Engineer: The target is BolA-like protein 1 from Perkinsus: MSRATYTAILRKVTDRLKPTLINIIDDSAKHASHAPMRGSDRLETHFRVEVVSDGFKGLNRVQRQKLMYSILSEEMDSNPGGTVHALSMSCKTPDEVNNSNH

The starting binder is a nanobody: QVQLVESGGGLVQAGGSLRLSCAASRRGVYINEMAWFRQAPGKEREFVAKIVIINDDTTYGDSVKGRFTISRDNAEYLVYLQMDSLKPEDTAVYYCAATSIVTTSVSESLYSYWGQGTQVTVSS

The two are predicted to dock like this:
């Protein structure tokens, strides 16, 4: 079973942002009209990503999104070989998560 | 869907060793961390060890560091806990847990899937 895009997201974001938490949800199956034709493998087109990192400190929401897209540019379907059609993101610092829990 | 099955628990004398196994079967779900927790009678569940599947990074609870080793089989979602230099205080039900979240936290609330537990009893 191929998870090349899922694995790339996990590795690239972890390497660049050293997150205290990363959660990646592959919603590709819910959009089955784009299901891959390879045996047990499916195209990886729709992701939701939650990332908590000090690397976002000092960045506003737009800057955080731009940073994430720059990290994952090769995975986006705007690039040859990329498959990600939709990427939904939650990008917070650890302090922002701790304060919102209070 | 994830199912976790622990095995290898039992009775052992203090100073002895046991090796626990946790086999994960999954369907449509990614597993990125597998962990061991334990609960002694009358106590809260305690973090023991975890391993990050993608890179084999390990984390240990302070009470077991240097005595326990978590490892896994590259060919399967099969995780081991080698427990050496066992003490009566290690007596507990040991639970395997799994999550798709990768985190520096060891909070049990981050783990979505749990096994039924296996009893480890260390006699003095």
């Amino acid at each position: 079973m191929s998870r090349a895009t899922y694995t790339a997201i996990l590795r690239k974001v972890t390497d660049r942002l050293k997150p205290t938490l990363i959660n990646i949800i592959d919603d590709s199956a819910k959009h089955a009209s784009h299901a891959p034709m390879r045996g047990s493998d499916r195209l990886e087109t729709h992701f939701r990503v939650e990332v908590v990192s000090d690397g976002f400190k000092g960045l506003n929401r737009v800057q955080r999104q731009k940073l994430m897209y720059s990290i994952l540019s090769e995975e986006m379907d705007s690039n040859p070989g990329g498959t990600v059609h939709a990427l939904s993101m939650s990008c917070k610092t650890p302090d922002e998560v701790n304060n919102s829990n209070h | 869907q994830v199912q976790l099955v622990e095995s290898g628990g039992g009775l052992v004398q203090a100073g002895g060793s046991l090796r626990l196994s946790c086999a994960a079967s999954r369907r449509g779900v990614y597993i990125n961390e597998m962990a061991w927790f334990r609960q002694a009678p009358g106590k809260e569940r305690e973090f023991v060890a975890k391993i990050v599947i993608i890179n084999d990074d390990t984390t240990y609870g302070d009470s077991v560091k240097g005595r326990f080793t978590i490892s896994r089989d590259n060919a399967e979602y099969l995780v081991y806990l080698q427990m050496d230099s066992l003490k009566p205080e290690d007596t507990a039900v040991y639970y395997c847990a799994a999550t798709s979240i990768v985190t520096t936290s060891v909070s049990e609330s981050l783990y979505s899937y749990w096994g039924q537990g296996t009893q480890v009893t260390v006699s003095s």

How does it sit on the target?

Analyst: The structures and the effects at the interface are all computed predictions, not measurements. Numbering runs sequentially along each chain, with no antibody scheme.

The binder's CDR3 lies along a target strand. Its V102 and T104 pack against target I22 and T20 respectively and pair with them through backbone hydrogen bonds. Binder T103 bonds to the backbone of target T20 and touches L21, binder I101 rests on target L21 and N23, and binder S100 hydrogen-bonds to that same N23.

Around a target helix, Y30 in CDR1 lies against target R3 and Y6, while binder N32 hydrogen-bonds to Y6. I54 in CDR2 meets target L10 and R11, its backbone bonding to the arginine.

Engineer: What does I to P at position 101 of the binder do?

Analyst: Predicted affinity rises, and this mutant becomes the incumbent, the design that further mutations build on. Proline stays against target N23 but gives up L21, and binder I54 loses its bond to target R11. Those losses don't explain a gain, though the ring may hold CDR3 in a shape suited to the strand.

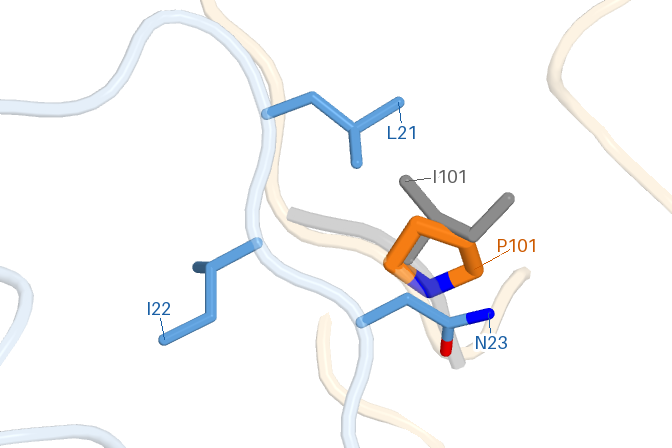
I to P at position 101, with the old side chain in gray, the new in orange, and target L21, I22 and N23 in blue. Dashes in these pictures mark polar contacts in a single prediction; only those that persist from model to model count as bonds in the text.

Engineer: And Y to F at position 30?

Analyst: Predicted affinity falls, so tyrosine stays. Either ring lies against target R3 and Y6, but in the incumbent the tyrosine also hydrogen-bonds to target D26. Phenylalanine has no hydroxyl to offer that carboxylate, which probably accounts for the drop.

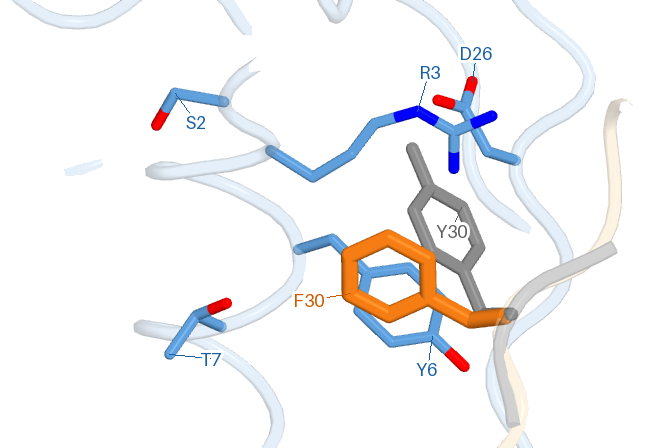
Y to F at position 30, with target R3, Y6 and D26.

Engineer: What about S to Y at position 100?

Analyst: It brings a steep fall in predicted affinity and is discarded. Serine only grazes target N23 in the incumbent, yet with tyrosine the binder cannot be placed reliably. There may be too little room for a ring beside the strand.

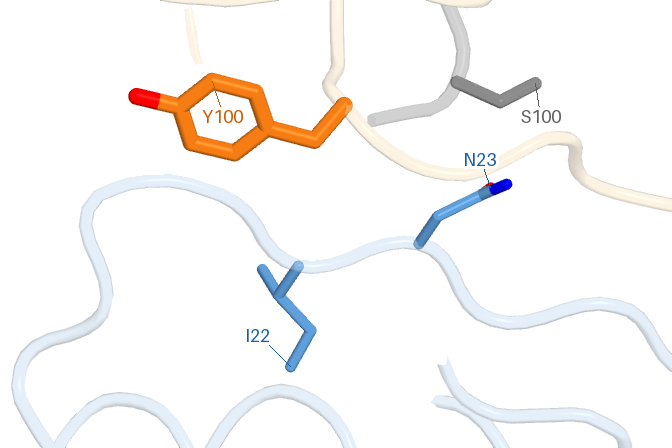
S to Y at position 100, beside target I22 and N23.

Engineer: How does L to W at position 110 fare?

Analyst: Predicted affinity rises, making this the new incumbent. Leucine at this CDR3 position has no lasting contact with the target, whereas tryptophan reaches target L21, which binder T103 stops packing against. The broad indole plausibly makes a better cover for that hydrophobic side chain.

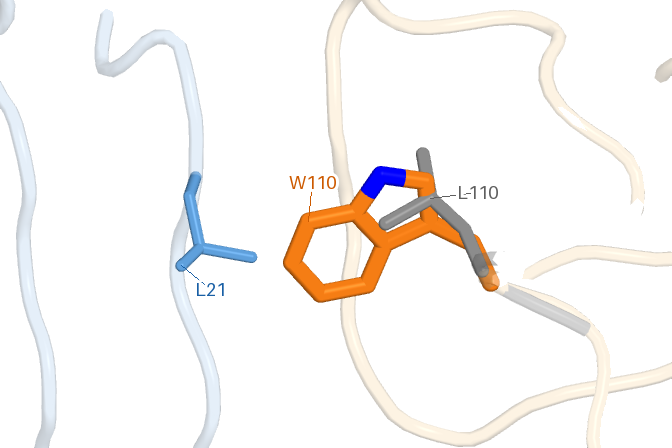
L to W at position 110, with target L21.

Engineer: What happens with N to Y at position 32?

Analyst: Predicted affinity falls sharply, and the incumbent stands. Asparagine hydrogen-bonds to target Y6 and sits against L10, while the mutant has no dependable binding arrangement. A short polar side chain may fit against the helix where tyrosine cannot.

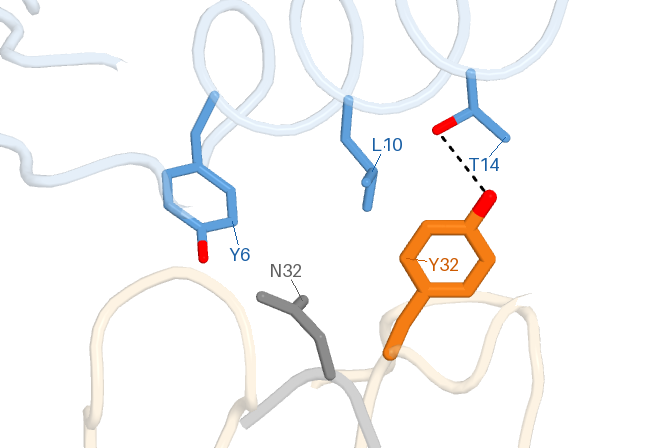
N to Y at position 32, with target Y6, L10 and T14.

Engineer: And E to M at position 33?

Analyst: Here predicted affinity rises, and methionine is carried forward. Neither residue is in steady touch with the target, so contacts don't explain the gain. Removing a negative charge next to binder N32 might help the neighboring loops settle, but that is conjecture.

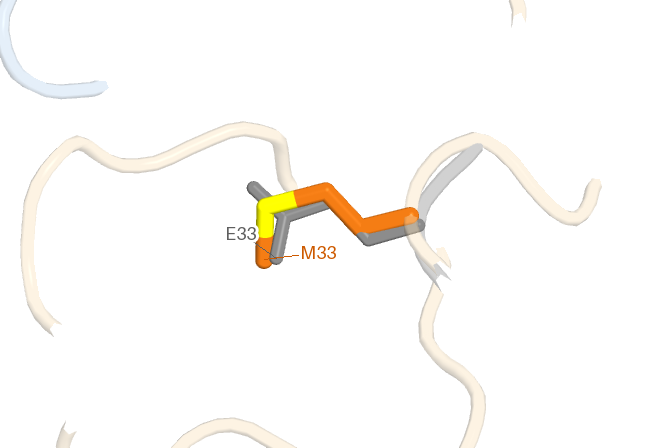
E to M at position 33, with no target residue near enough to draw.

Engineer: What does N to W at position 32 give?

Analyst: A large fall in predicted affinity, so asparagine remains. Its contacts with target Y6 and L10 give way to a complex too uncertain to interpret. As with tyrosine, bulk could be the trouble.

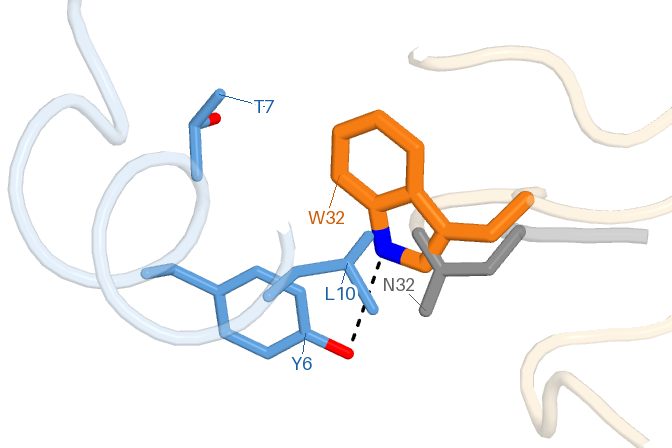
N to W at position 32, with target Y6, T7 and L10.

Engineer: And N to I at position 32?

Analyst: Predicted affinity again falls a long way, and the mutant, which has no trustworthy placement, is dropped. Isoleucine is much smaller than the aromatics, so size alone is an unlikely explanation. All three replacements remove the compact amide, suggesting that its hydrogen bond to target Y6 and its fit against L10 are what matter.

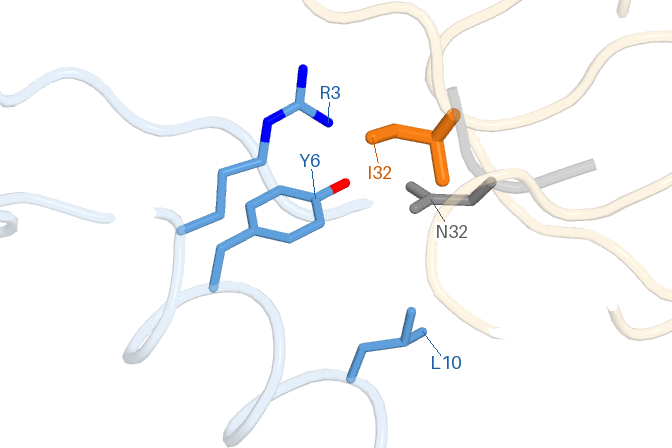
N to I at position 32, with target R3, Y6 and L10.

Engineer: How about P to Y at position 101?

Analyst: Predicted affinity falls heavily, and proline is kept. Tyrosine lies against both target L21 and N23, as the original isoleucine does, while proline meets only N23. Touching more of the strand seems to count for less here than the loop shape proline may impose.

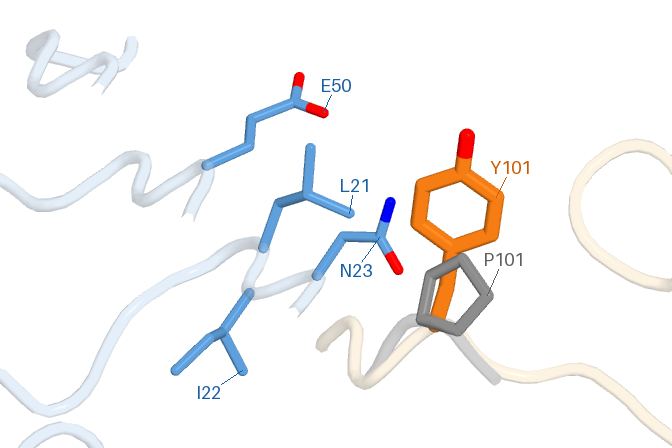
P to Y at position 101, with target L21, I22, N23 and E50.

Engineer: What comes of T to V at position 104?

Analyst: Predicted affinity holds about level, so threonine stays. Valine has a similar branched shape and keeps both the packing and the backbone bond with target T20, so the hydroxyl looks dispensable. Binder R26 also ceases to sit near the like-charged target R3, with no evident net benefit.

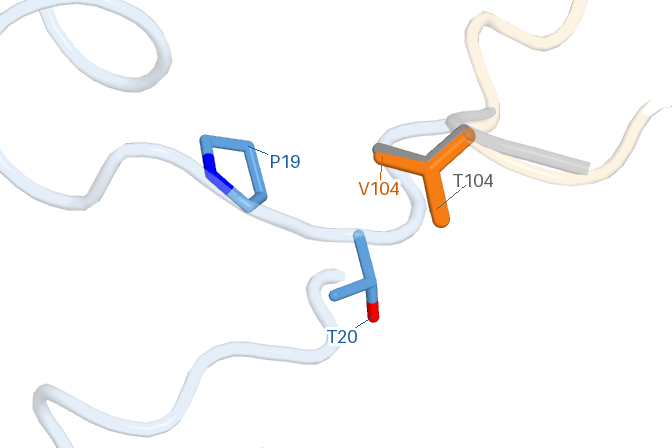
T to V at position 104, beside target P19 and T20.

Engineer: And T to G at position 103?

Analyst: The fall in predicted affinity is large, and the incumbent is unchanged. Threonine hydrogen-bonds to the backbone of target T20, whereas glycine merely brushes T20 and L21. Losing that bond probably hurts, and glycine's flexibility may also loosen the stretch that pairs with the strand.

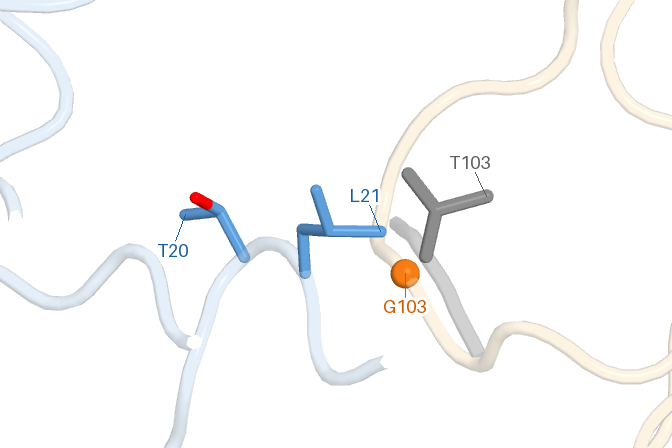
T to G at position 103, beside target T20 and L21.

Engineer: What about I to L at position 54?

Analyst: Predicted affinity hardly moves, and isoleucine is retained. Leucine still meets target L10 and packs against R11 in place of the backbone bond to it, while binder N32 loses touch with L10. The gains and losses may cancel.

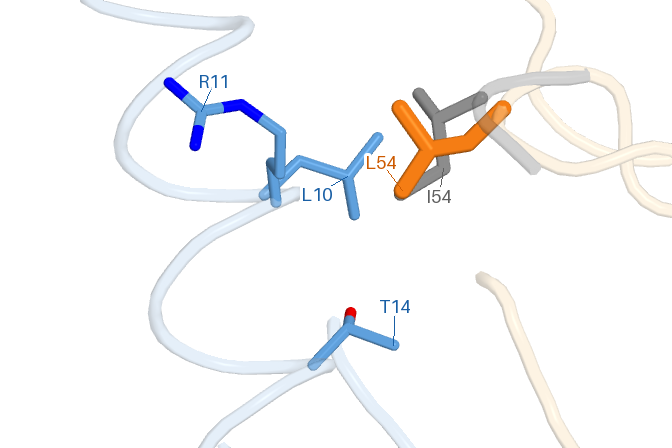
I to L at position 54, with target L10, R11 and T14.

Engineer: How does V to I at position 29 do?

Analyst: There is no real change in predicted affinity, so valine stays. It only skims target R3, and isoleucine makes no persistent contact, which suggests this CDR1 position lies at the margin of the interface.

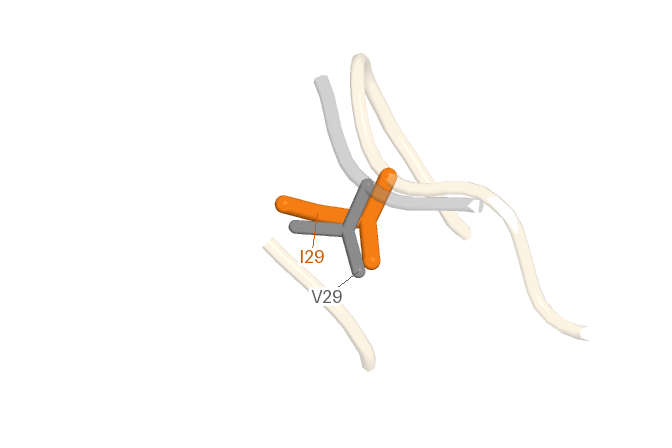
V to I at position 29, with no target residue close enough to show.

Engineer: And P to S at position 101?

Analyst: Predicted affinity falls steeply, leaving the incumbent in place. Proline's packing against target N23 becomes glancing contact with L21, I22 and N23, and binder Y30 loses both its bond and its packing with target D26. Small serine, branched isoleucine and aromatic tyrosine all trail proline, which points to its backbone constraint as the likely advantage.

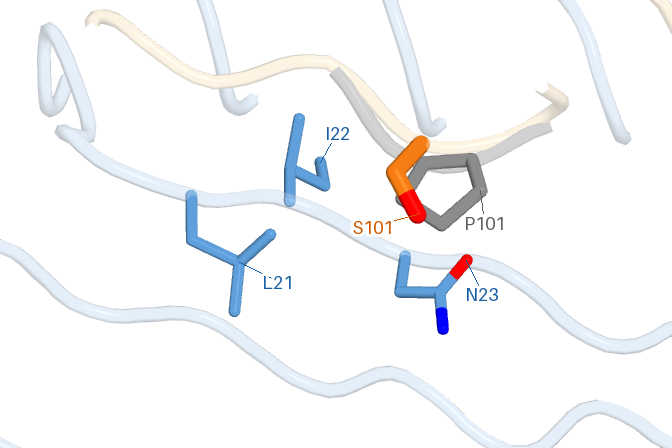
P to S at position 101, with target L21, I22 and N23.

Engineer: What does V to W at position 29 do?

Analyst: It leaves predicted affinity about where it is and is not adopted. Valine's faint touch on target R3 goes, and even this much larger side chain finds no stable hold on the target.

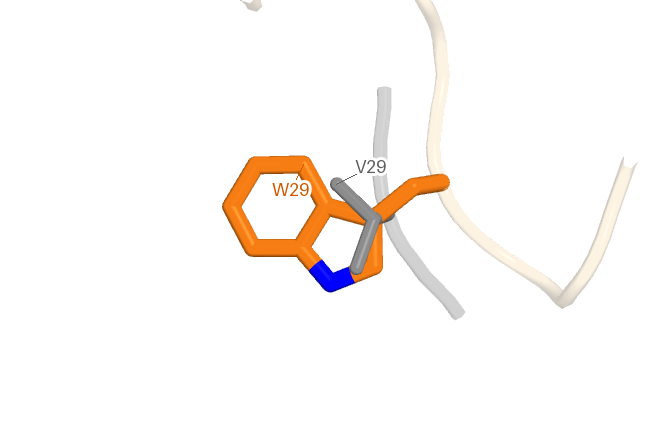
V to W at position 29, with no target residue within drawing range.

Engineer: And I to M at position 54?

Analyst: Predicted affinity is essentially unchanged, so isoleucine remains. The longer methionine spans target L10, R11 and T14, but the backbone bond to R11 goes, as does binder N32's contact with L10. Taken with leucine, this suggests the helix accepts several medium-sized hydrophobic side chains about equally.

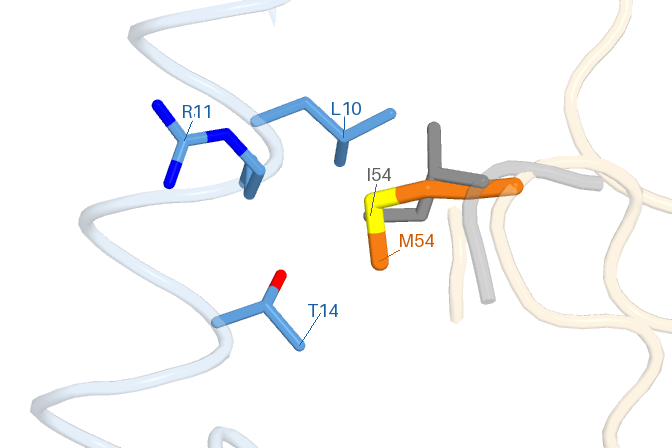
I to M at position 54, with target L10, R11 and T14.

Engineer: What happens with V to W at position 102?

Analyst: Predicted affinity falls far below the incumbent's, and valine is kept. Tryptophan preserves the packing and backbone bond with target I22 and also reaches P19. However, binder N32 no longer packs against target L10, nor binder T104 against target T20. The bulky ring may be wedging other parts of the interface apart.

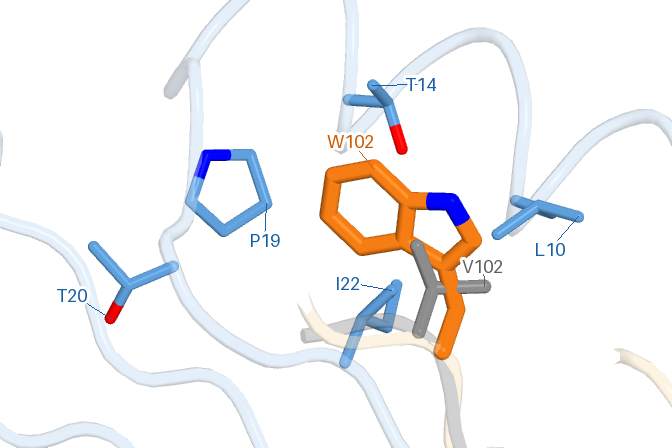
V to W at position 102, with target L10, T14, P19, T20 and I22.

Engineer: Which design comes out best overall?

Analyst: The one carrying I to P at position 101, L to W at position 110 and E to M at position 33. Its predicted affinity is far above the starting design's, and its interface is modelled with confidence.

Its sequence is: QVQLVESGGGLVQAGGSLRLSCAASRRGVYINMMAWFRQAPGKEREFVAKIVIINDDTTYGDSVKGRFTISRDNAEYLVYLQMDSLKPEDTAVYYCAATSPVTTSVSESWYSYWGQGTQVTVSS

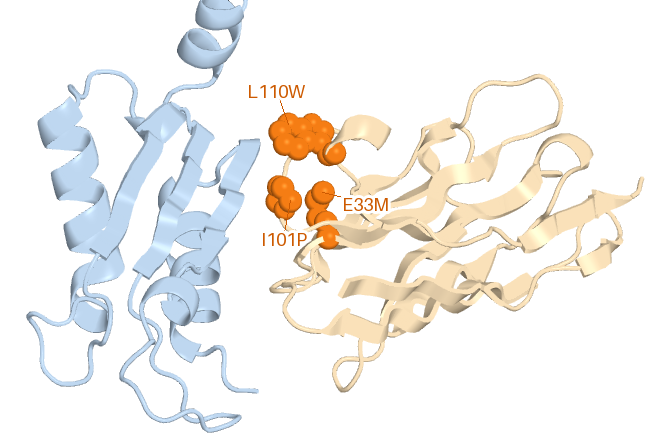
The whole final complex, with the target in pale blue, the binder in pale orange and the side chains that differ from the start as orange spheres.

Engineer: So what does this target want from a binder?

Analyst: The predictions favor a CDR3 that pairs with the target strand from T20 to N23. On the binder, that means proline at 101, compact valine at 102, hydrogen-bonding threonine at 103 and a small branched residue at 104, with tryptophan at 110 covering target L21.

Around the helix, they favor binder Y30, whose hydroxyl reaches target D26, binder N32 bonded to target Y6, and a medium hydrophobic residue at binder position 54 against target L10. Methionine is preferred to glutamate at binder position 33 for no clear reason, while position 29 tolerates the larger hydrophobic residues tried.

They argue against bulky aromatics at binder positions 100 to 102, against loosening the loop with serine at 101 or glycine at 103, and against giving up the polar groups at 30 and 32.